# Editing a minibinder against an actinomycete N-acetyltransferase domain

Look first at a tyrosine. It sits on a helix of our target, an N-acetyltransferase domain-containing protein from Actinomycetes, amid a mixture of oily and charged side chains. Facing it is an 87-residue minibinder.

The target: MSTTPQLAEITSANLEAAFAVRVRSDQEHLVESVEKSLAEAYVHPGVAWPRLVLDGDRAVGFLMAFLDIDWKGDGSGTDLRSGLWRLNIAADAQGRGYGRFAVESVAAEIRRRGGDRLFVTWHPGPDGPEPFYLGLGFRTTGETSGGQTVGVLELTG

The starting binder: NAFELTEESFGGDDLDEEEKILVKIALELLKRLVAKTGVDPDAVAALASTPEELIDAIAEEFEKHGEPFSLVEFAKMFGDHFASKHQ

Backbone model:
Amino acid sequence: MSTTPQLAEITSANLEAAFAVRVRSDQEHLVESVEKSLAEAYVHPGVAWPRLVLDGDRAVGFLMAFLDIDWKGDGSGTDLRSGLWRLNIAADAQGRGYGRFAVESVAAEIRRRGGDRLFVTWHPGPDGPEPFYLGLGFRTTGETSGGQTVGVLELTG
Amino acid sequence: NAFELTEESFGGDDLDEEEKILVKIALELLKRLVAKTGVDPDAVAALASTPEELIDAIAEEFEKHGEPFSLVEFAKMFGDHFASKHQ
Repeated sequence: MSTTPQLAEITSANLEAAFAVRVRSDQEHLVESVEKSLAEAYVHPGVAWPRLVLDGDRAVGFLMAFLDIDWKGDGSGTDLRSGLWRLNIAADAQGRGYGRFAVESVAAEIRRRGGDRLFVTWHPGPDGPEPFYLGLGFRTTGETSGGQTVGVLELTG
Repeated sequence: NAFELTEESFGGDDLDEEEKILVKIALELLKRLVAKTGVDPDAVAALASTPEELIDAIAEEFEKHGEPFSLVEFAKMFGDHFASKHQ
């Protein structure tokens, strides 16, 4: 029986399953672990939006969005950005469309909140995730952030 | 089995559900810190009486080893947020 993936909030009941979501060992330098991401969510309440990606009862991924951060850092509110902060797809679940589902789910939440853009940063280089994001329709903005490429997906249609 | 840090180390059944989640996050993060750096987990835990203090102690150790705890890119854009986490 096939199932459609779903997002779930992180709870005490699924926390251990969330910790078990690990990317391939050769990808660990590209994204922070679930446990570090959840600790970061603790210090950024209201901005961090962590979710477990489930396919049936199986935890296949983890995502964390950021919501309405003041990109300029000046309090003006003239450049509020939302986007994808973390995306971890379990090593044995990759290549099955769960990454696309995760991005589309974040996009839907941003739209629900009235936003029109989804930002992401990614490590540059041929072994990084750029082809994945470009294939989903992201474009680069020309900005860098901490040595990473800044990409954007327009959500209006 | 050797002595291991657990929820009981930080209050056990006296913790509410959010605190239990936070302790579990902190303990899993501590395992990762130990795996990456070889730091003595008991030395890090001795700096903390609460789950919040444990996360802070772990974050400080990550910083010492060149693995910043927060998003450095966002911290620079948020002004003093990154700098104010010095406690």

That tyrosine is Tyr42, and the binder's Leu22 rests against it. Along the same binder helix, helix 2, Ile21 meets target Thr11 and Ser12, while Ile25 meets target Leu15, Phe19, Leu38 and Ala39.

Every structure and every change in binding here is computed, not measured. In each round, a script edits the best design so far, which we call the parent.

## Round 1: E17F and I21R

With E17F and I21R, predicted affinity goes down. In the parent, Glu17 grazes target Ser12, and Ile21 lies against target Thr11 and Ser12. The variant cannot be placed reliably, so we have no new contacts to read. A long, charged arginine may be a poor substitute for compact isoleucine, but either edit could be responsible. The parent stays.

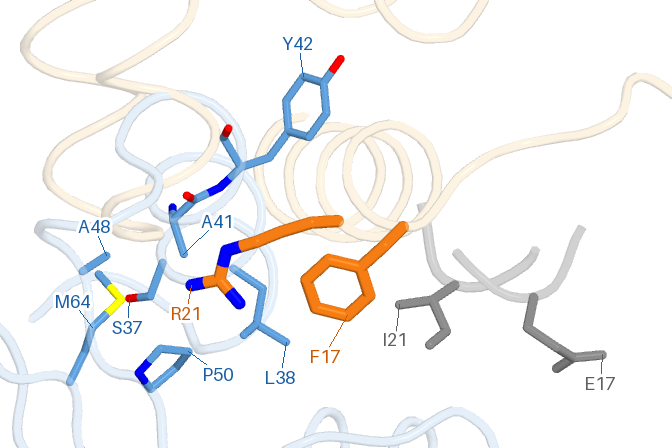
I21R and E17F laid onto the parent's pose, with old side chains gray, new ones orange, and target residues, including Leu38 and Tyr42, blue. These views use one predicted model apiece and draw its polar contacts as dashes; some don't hold up in repeat predictions, and the text doesn't count them.

## Round 2: I21F and E28R

The I21F and E28R variant, set against the parent, is a stronger predicted binder. Phe21 keeps target Thr11 and exchanges Ser12 for Ile10 and Leu15, oily partners that suit a ring. Position 28 lies against target Phe19 and Glu35 both before and after, but its charge pairing flips. Glutamate pairs with target Arg22 and sits uncomfortably near Glu35, whereas arginine does the reverse.

The binder also shifts, losing the hydrogen bond from its Arg32 to target Ser33 and the contact of its Phe78 with target Ile69. We cannot divide the credit, and both edits go forward.

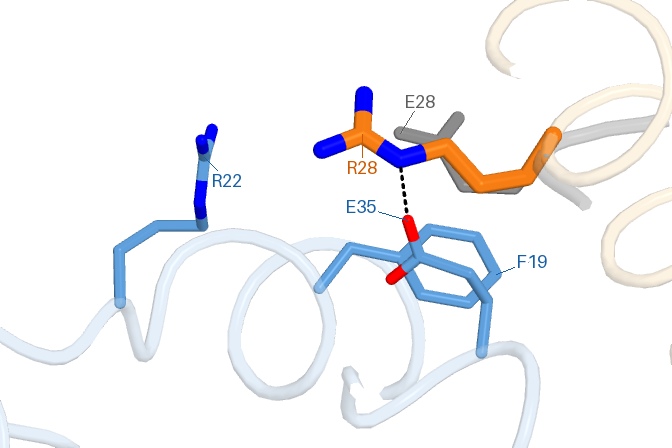
E28R beside target Phe19, Arg22 and Glu35.

## Round 3: A43E, S70F and M77D

The model says A43E, S70F and M77D weaken the interface. Binder position 43 has no lasting contact either way. As the pose shifts, position 70 goes from brushing target Glu40 and Val43 to leaning on His44. Met77 covers target Tyr42 and Val43, whereas Asp77 only skims target Ser145. Losing that nonpolar cover is a plausible cost. We keep none of these edits.

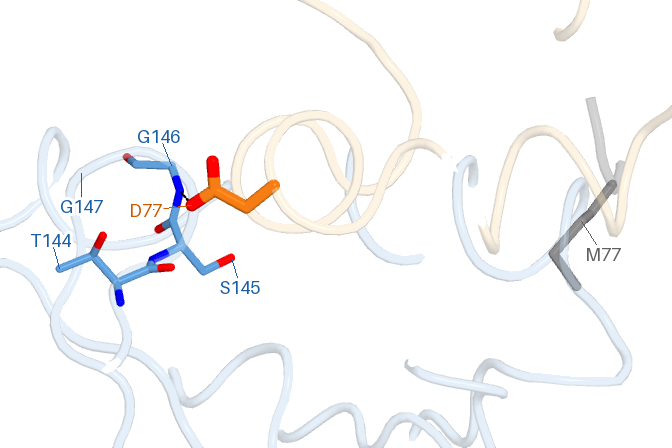
M77D near target Thr144, Ser145, Gly146 and Gly147, with the parent laid onto the new pose.

## Round 4: L33F, A59Q and F69A

Bearing L33F, A59Q and F69A, the binder is expected to bind more strongly. None of these positions holds the target steadily, before or after; Phe69 has already lost its starting contacts. The pose moves again, and binder Ile25 lets go of target Ala39. The contacts do not explain the gain. All three edits join the parent.

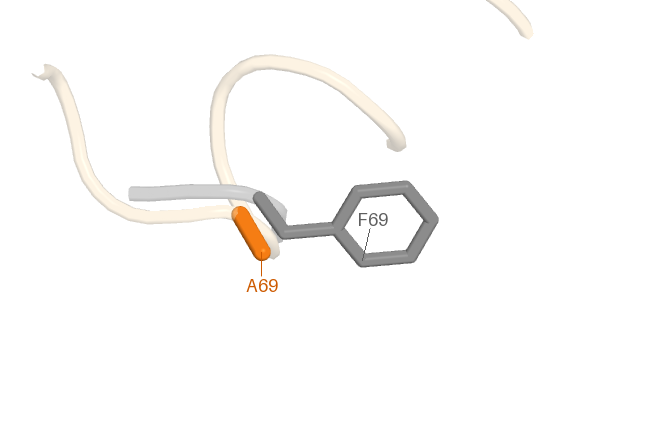
F69A, with no target residue close enough to draw.

## Round 5: E18D and R28D

The sequence containing E18D and R28D is predicted to bind far more loosely. The parent's Glu18 only brushes target Tyr42, but its Arg28 lies on target Phe19 and forms a salt bridge with Glu35. No dependable pose emerges for the variant. Aspartate probably offers Phe19 too little surface while bringing negative charge toward Glu35, though E18D may contribute. Both are dropped.

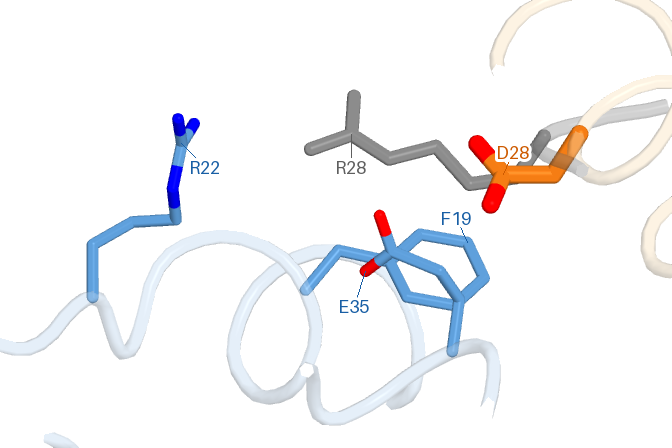
R28D laid onto the parent's pose, with target Phe19, Arg22 and Glu35.

## Round 6: E17Q and L22P

E17Q with L22P is a large loss for computed binding. In this parent, Glu17 hydrogen-bonds to target Ser12 and Leu22 rests on target Tyr42; the variant's placement is uncertain. Remember that proline lacks the backbone hydrogen a helix needs. It could distort helix 2 as well as remove the leucine contact. We stay with the parent.

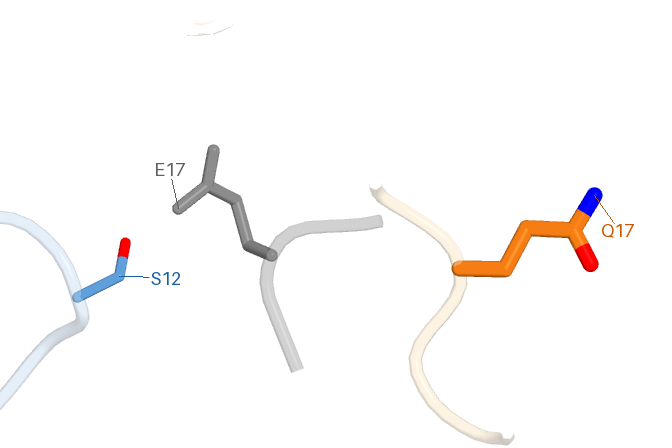
E17Q laid onto the parent's pose, beside target Ser12.

## Round 7: E60K and S70F

With E60K and S70F, predicted affinity goes up. Binder position 60 has no steady partner on the target in either form. Where Ser70 hardly reaches target Glu40 and Val43, Phe70 settles against Lys36 and Glu40. Charged side chains have carbon stems, and a ring can lie along them.

We saw S70F in a losing combination in round 3, in a different pose, so its effect may depend on its company. Here both edits go forward.

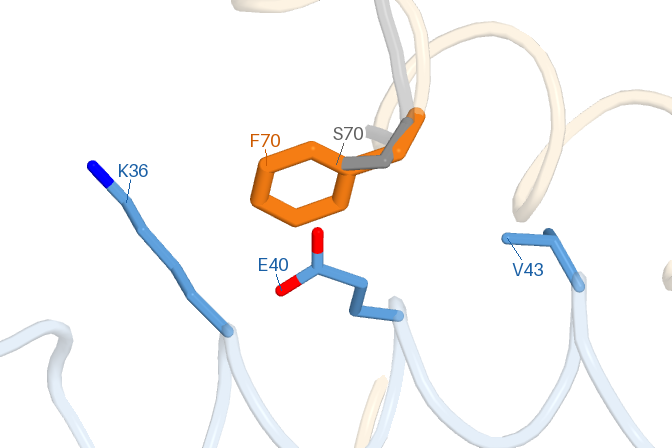
S70F with target Lys36, Glu40 and Val43.

## Round 8: T6F and H86R

Compared with the parent, the T6F and H86R variant is a stronger binder in the model. Neither position touches the target consistently, before or after. Elsewhere, binder Glu67, in a loop, gains a salt bridge to target Lys36. That may account for the gain, although how the edits encourage it is unclear. This is our new parent.

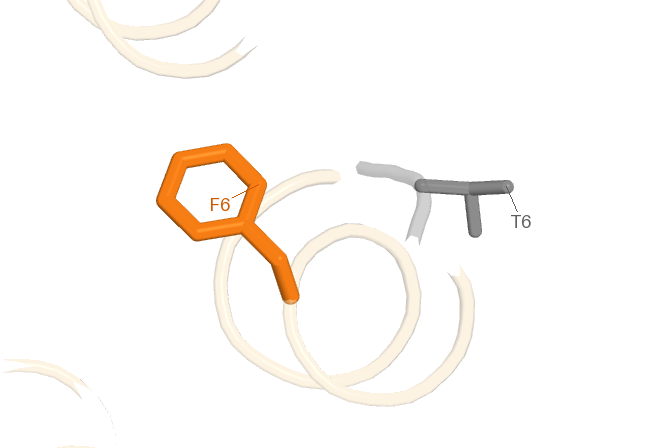
T6F with the parent laid onto the new pose and no target residue near enough to draw.

## Round 9: H65N and M77N

The model says H65N and M77N leave the interface about as strong as before. Binder position 65 makes no regular contact either way. Asn77 only grazes target Tyr42 and Val43, which Met77 covers. So full packing here seems dispensable, and round 3 may have suffered more from aspartate's charge or the accompanying edits. The parent stands.

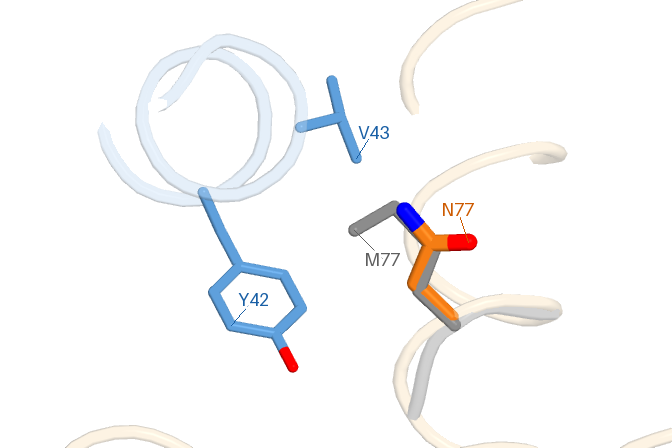
M77N beside target Tyr42 and Val43.

## Round 10: E17L and E67M

Carrying E17L and E67M, the binder is expected to bind much less strongly. Position 17 just skims target Ser12 as either residue. The clearer change is at 67, where uncharged methionine gives up the salt bridge and scarcely reaches target Lys36. That points to the charge pair, as round 8 does, without clearing E17L. Neither edit is kept.

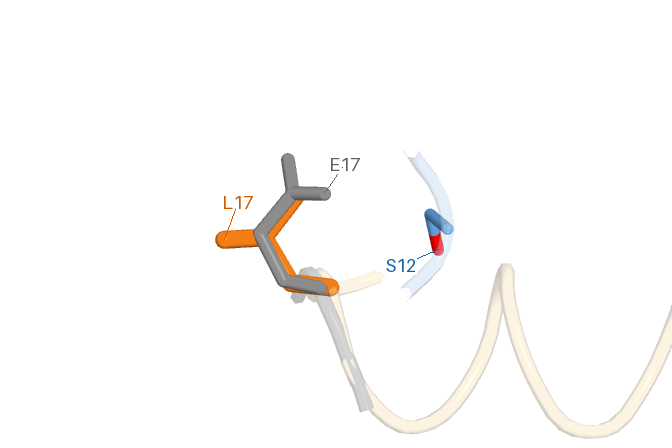
E17L beside target Ser12.

## Round 11: F70Y and E73K

The sequence containing F70Y and E73K is predicted to bind about as tightly as the parent. Tyr70 loses the phenylalanine's contact with target Glu32 but keeps Lys36 and Glu40. Position 73 leans on target Val43 with either charge, suggesting that its carbon stem makes the contact. We continue with the same parent.

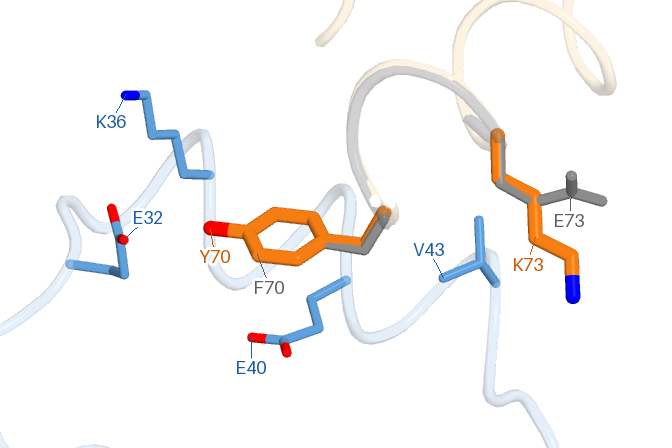
F70Y and E73K with target Glu32, Lys36, Glu40 and Val43.

## Round 12: I25A and F70T

I25A with F70T is a heavy loss for modelled binding. The parent's Ile25 nestles against target Leu15 and Leu38, and its Phe70 spans target Glu32, Lys36 and Glu40. The variant has no trustworthy pose. Shrinking both side chains probably strips packing from helices 2 and 5 at once, and we cannot say which matters more. Both edits are discarded.

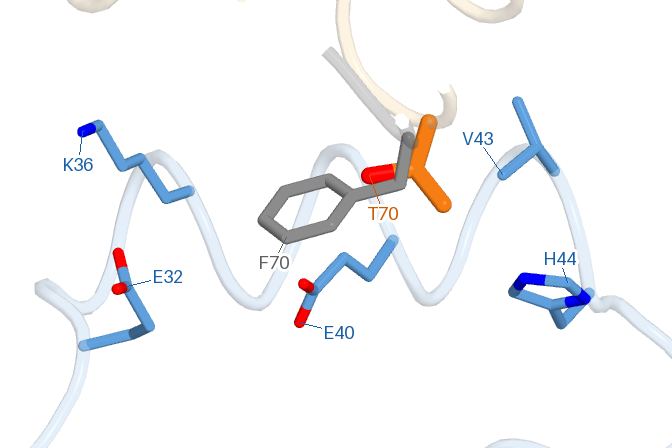
F70T with target Glu32, Lys36, Glu40, Val43 and His44.

## Round 13: K24E and R28K

With K24E and R28K, predicted affinity is roughly flat. Position 24 stays on target Leu15, though glutamate puts a like charge near target Glu16. Lys28 still lies against target Phe19 and Glu35, without arginine's salt bridge. Meanwhile, binder Arg32 gains a hydrogen bond to the backbone of target Phe19 and contact with Arg22, which may compensate. The parent remains.

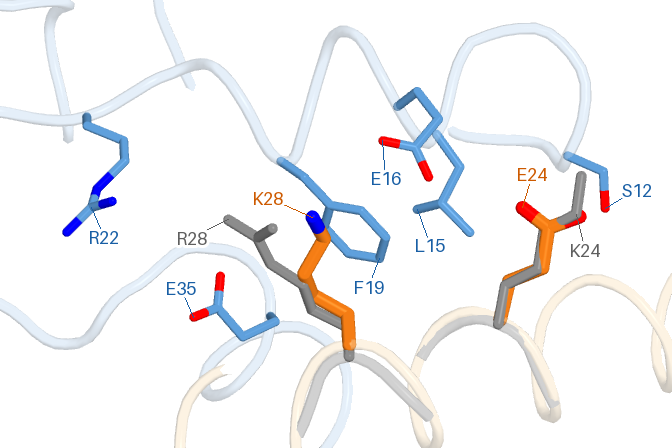
R28K and K24E among target residues including Leu15, Glu16, Phe19, Arg22 and Glu35.

## Round 14: E73F and M77L

The E73F and M77L variant is a far weaker predicted binder than the parent. Position 73 moves from target Val43 to Ala39 and Tyr42, while Leu77 keeps Tyr42 but loses Val43.

Now watch the neighbours. Binder Val72 and Lys76 pick up target Val43, and Lys76 also reaches Tyr42. But binder Phe74 loses target Ala39 and Tyr42, and Phe70 loses target Glu40. The new ring appears to displace one that was already well seated. We keep the parent.

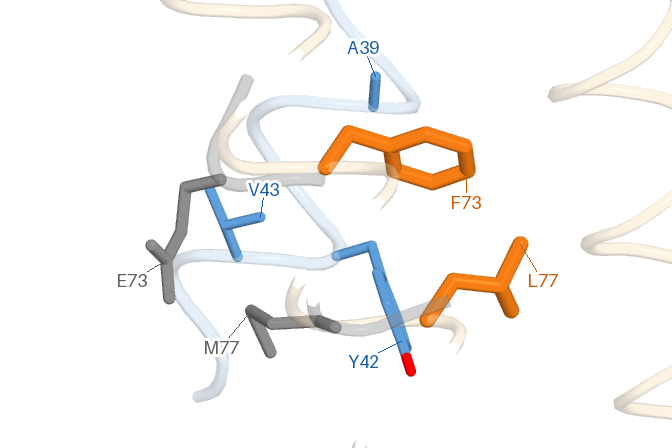
E73F and M77L with target Ala39, Tyr42 and Val43.

## Round 15: F3L and K60E

The model says F3L and K60E leave binding essentially intact. Neither position engages the target steadily, before or after. Because K60E undoes half of round 7, it hints that S70F supplied that gain, provided F3L masks nothing. The parent is unchanged.

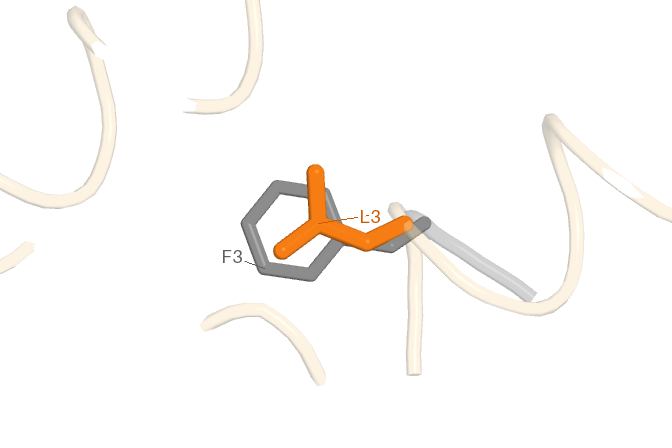
F3L, with no target residue within drawing range.

## What this target wants

The best design is the one from round 8, predicted to bind far better than the start and placed with confidence. It carries T6F, I21F, E28R, L33F, A59Q, E60K, F69A, S70F and H86R.

Its sequence: NAFELFEESFGGDDLDEEEKFLVKIALRLLKRFVAKTGVDPDAVAALASTPEELIDAIQKEFEKHGEPAFLVEFAKMFGDHFASKRQ

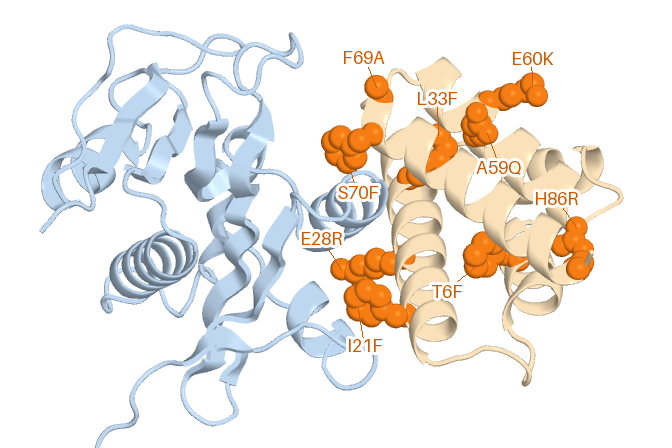
The final complex, with the target pale blue, the binder pale orange and side chains that differ from the start as orange spheres.

Since the edits always come in groups, our lessons are inferences. On binder helix 2, the predictions favor substantial nonpolar side chains: Phe21 against target Ile10 and Leu15, Leu22 against Tyr42, and Ile25 against Leu15 and Leu38. They favor a long, positive side chain at 28, across target Phe19 and Glu35, with binder Arg32 alongside.

In the loop and helix 5, they favor Glu67 paired with target Lys36, an aromatic ring at 70 over target Lys36 and Glu40, and an undisturbed Phe74 on target Ala39 and Tyr42. Binder position 73 tolerates either charge, and 77 accepts methionine or asparagine.

The predictions discourage proline in helix 2, arginine at 21, aspartate at 28 or 77, and shrinking 25 and 70 together. Every variant replacing binder Glu17 also loses, though always alongside another suspect. Finally, before adding a ring beside target Tyr42, check which side chain is already there.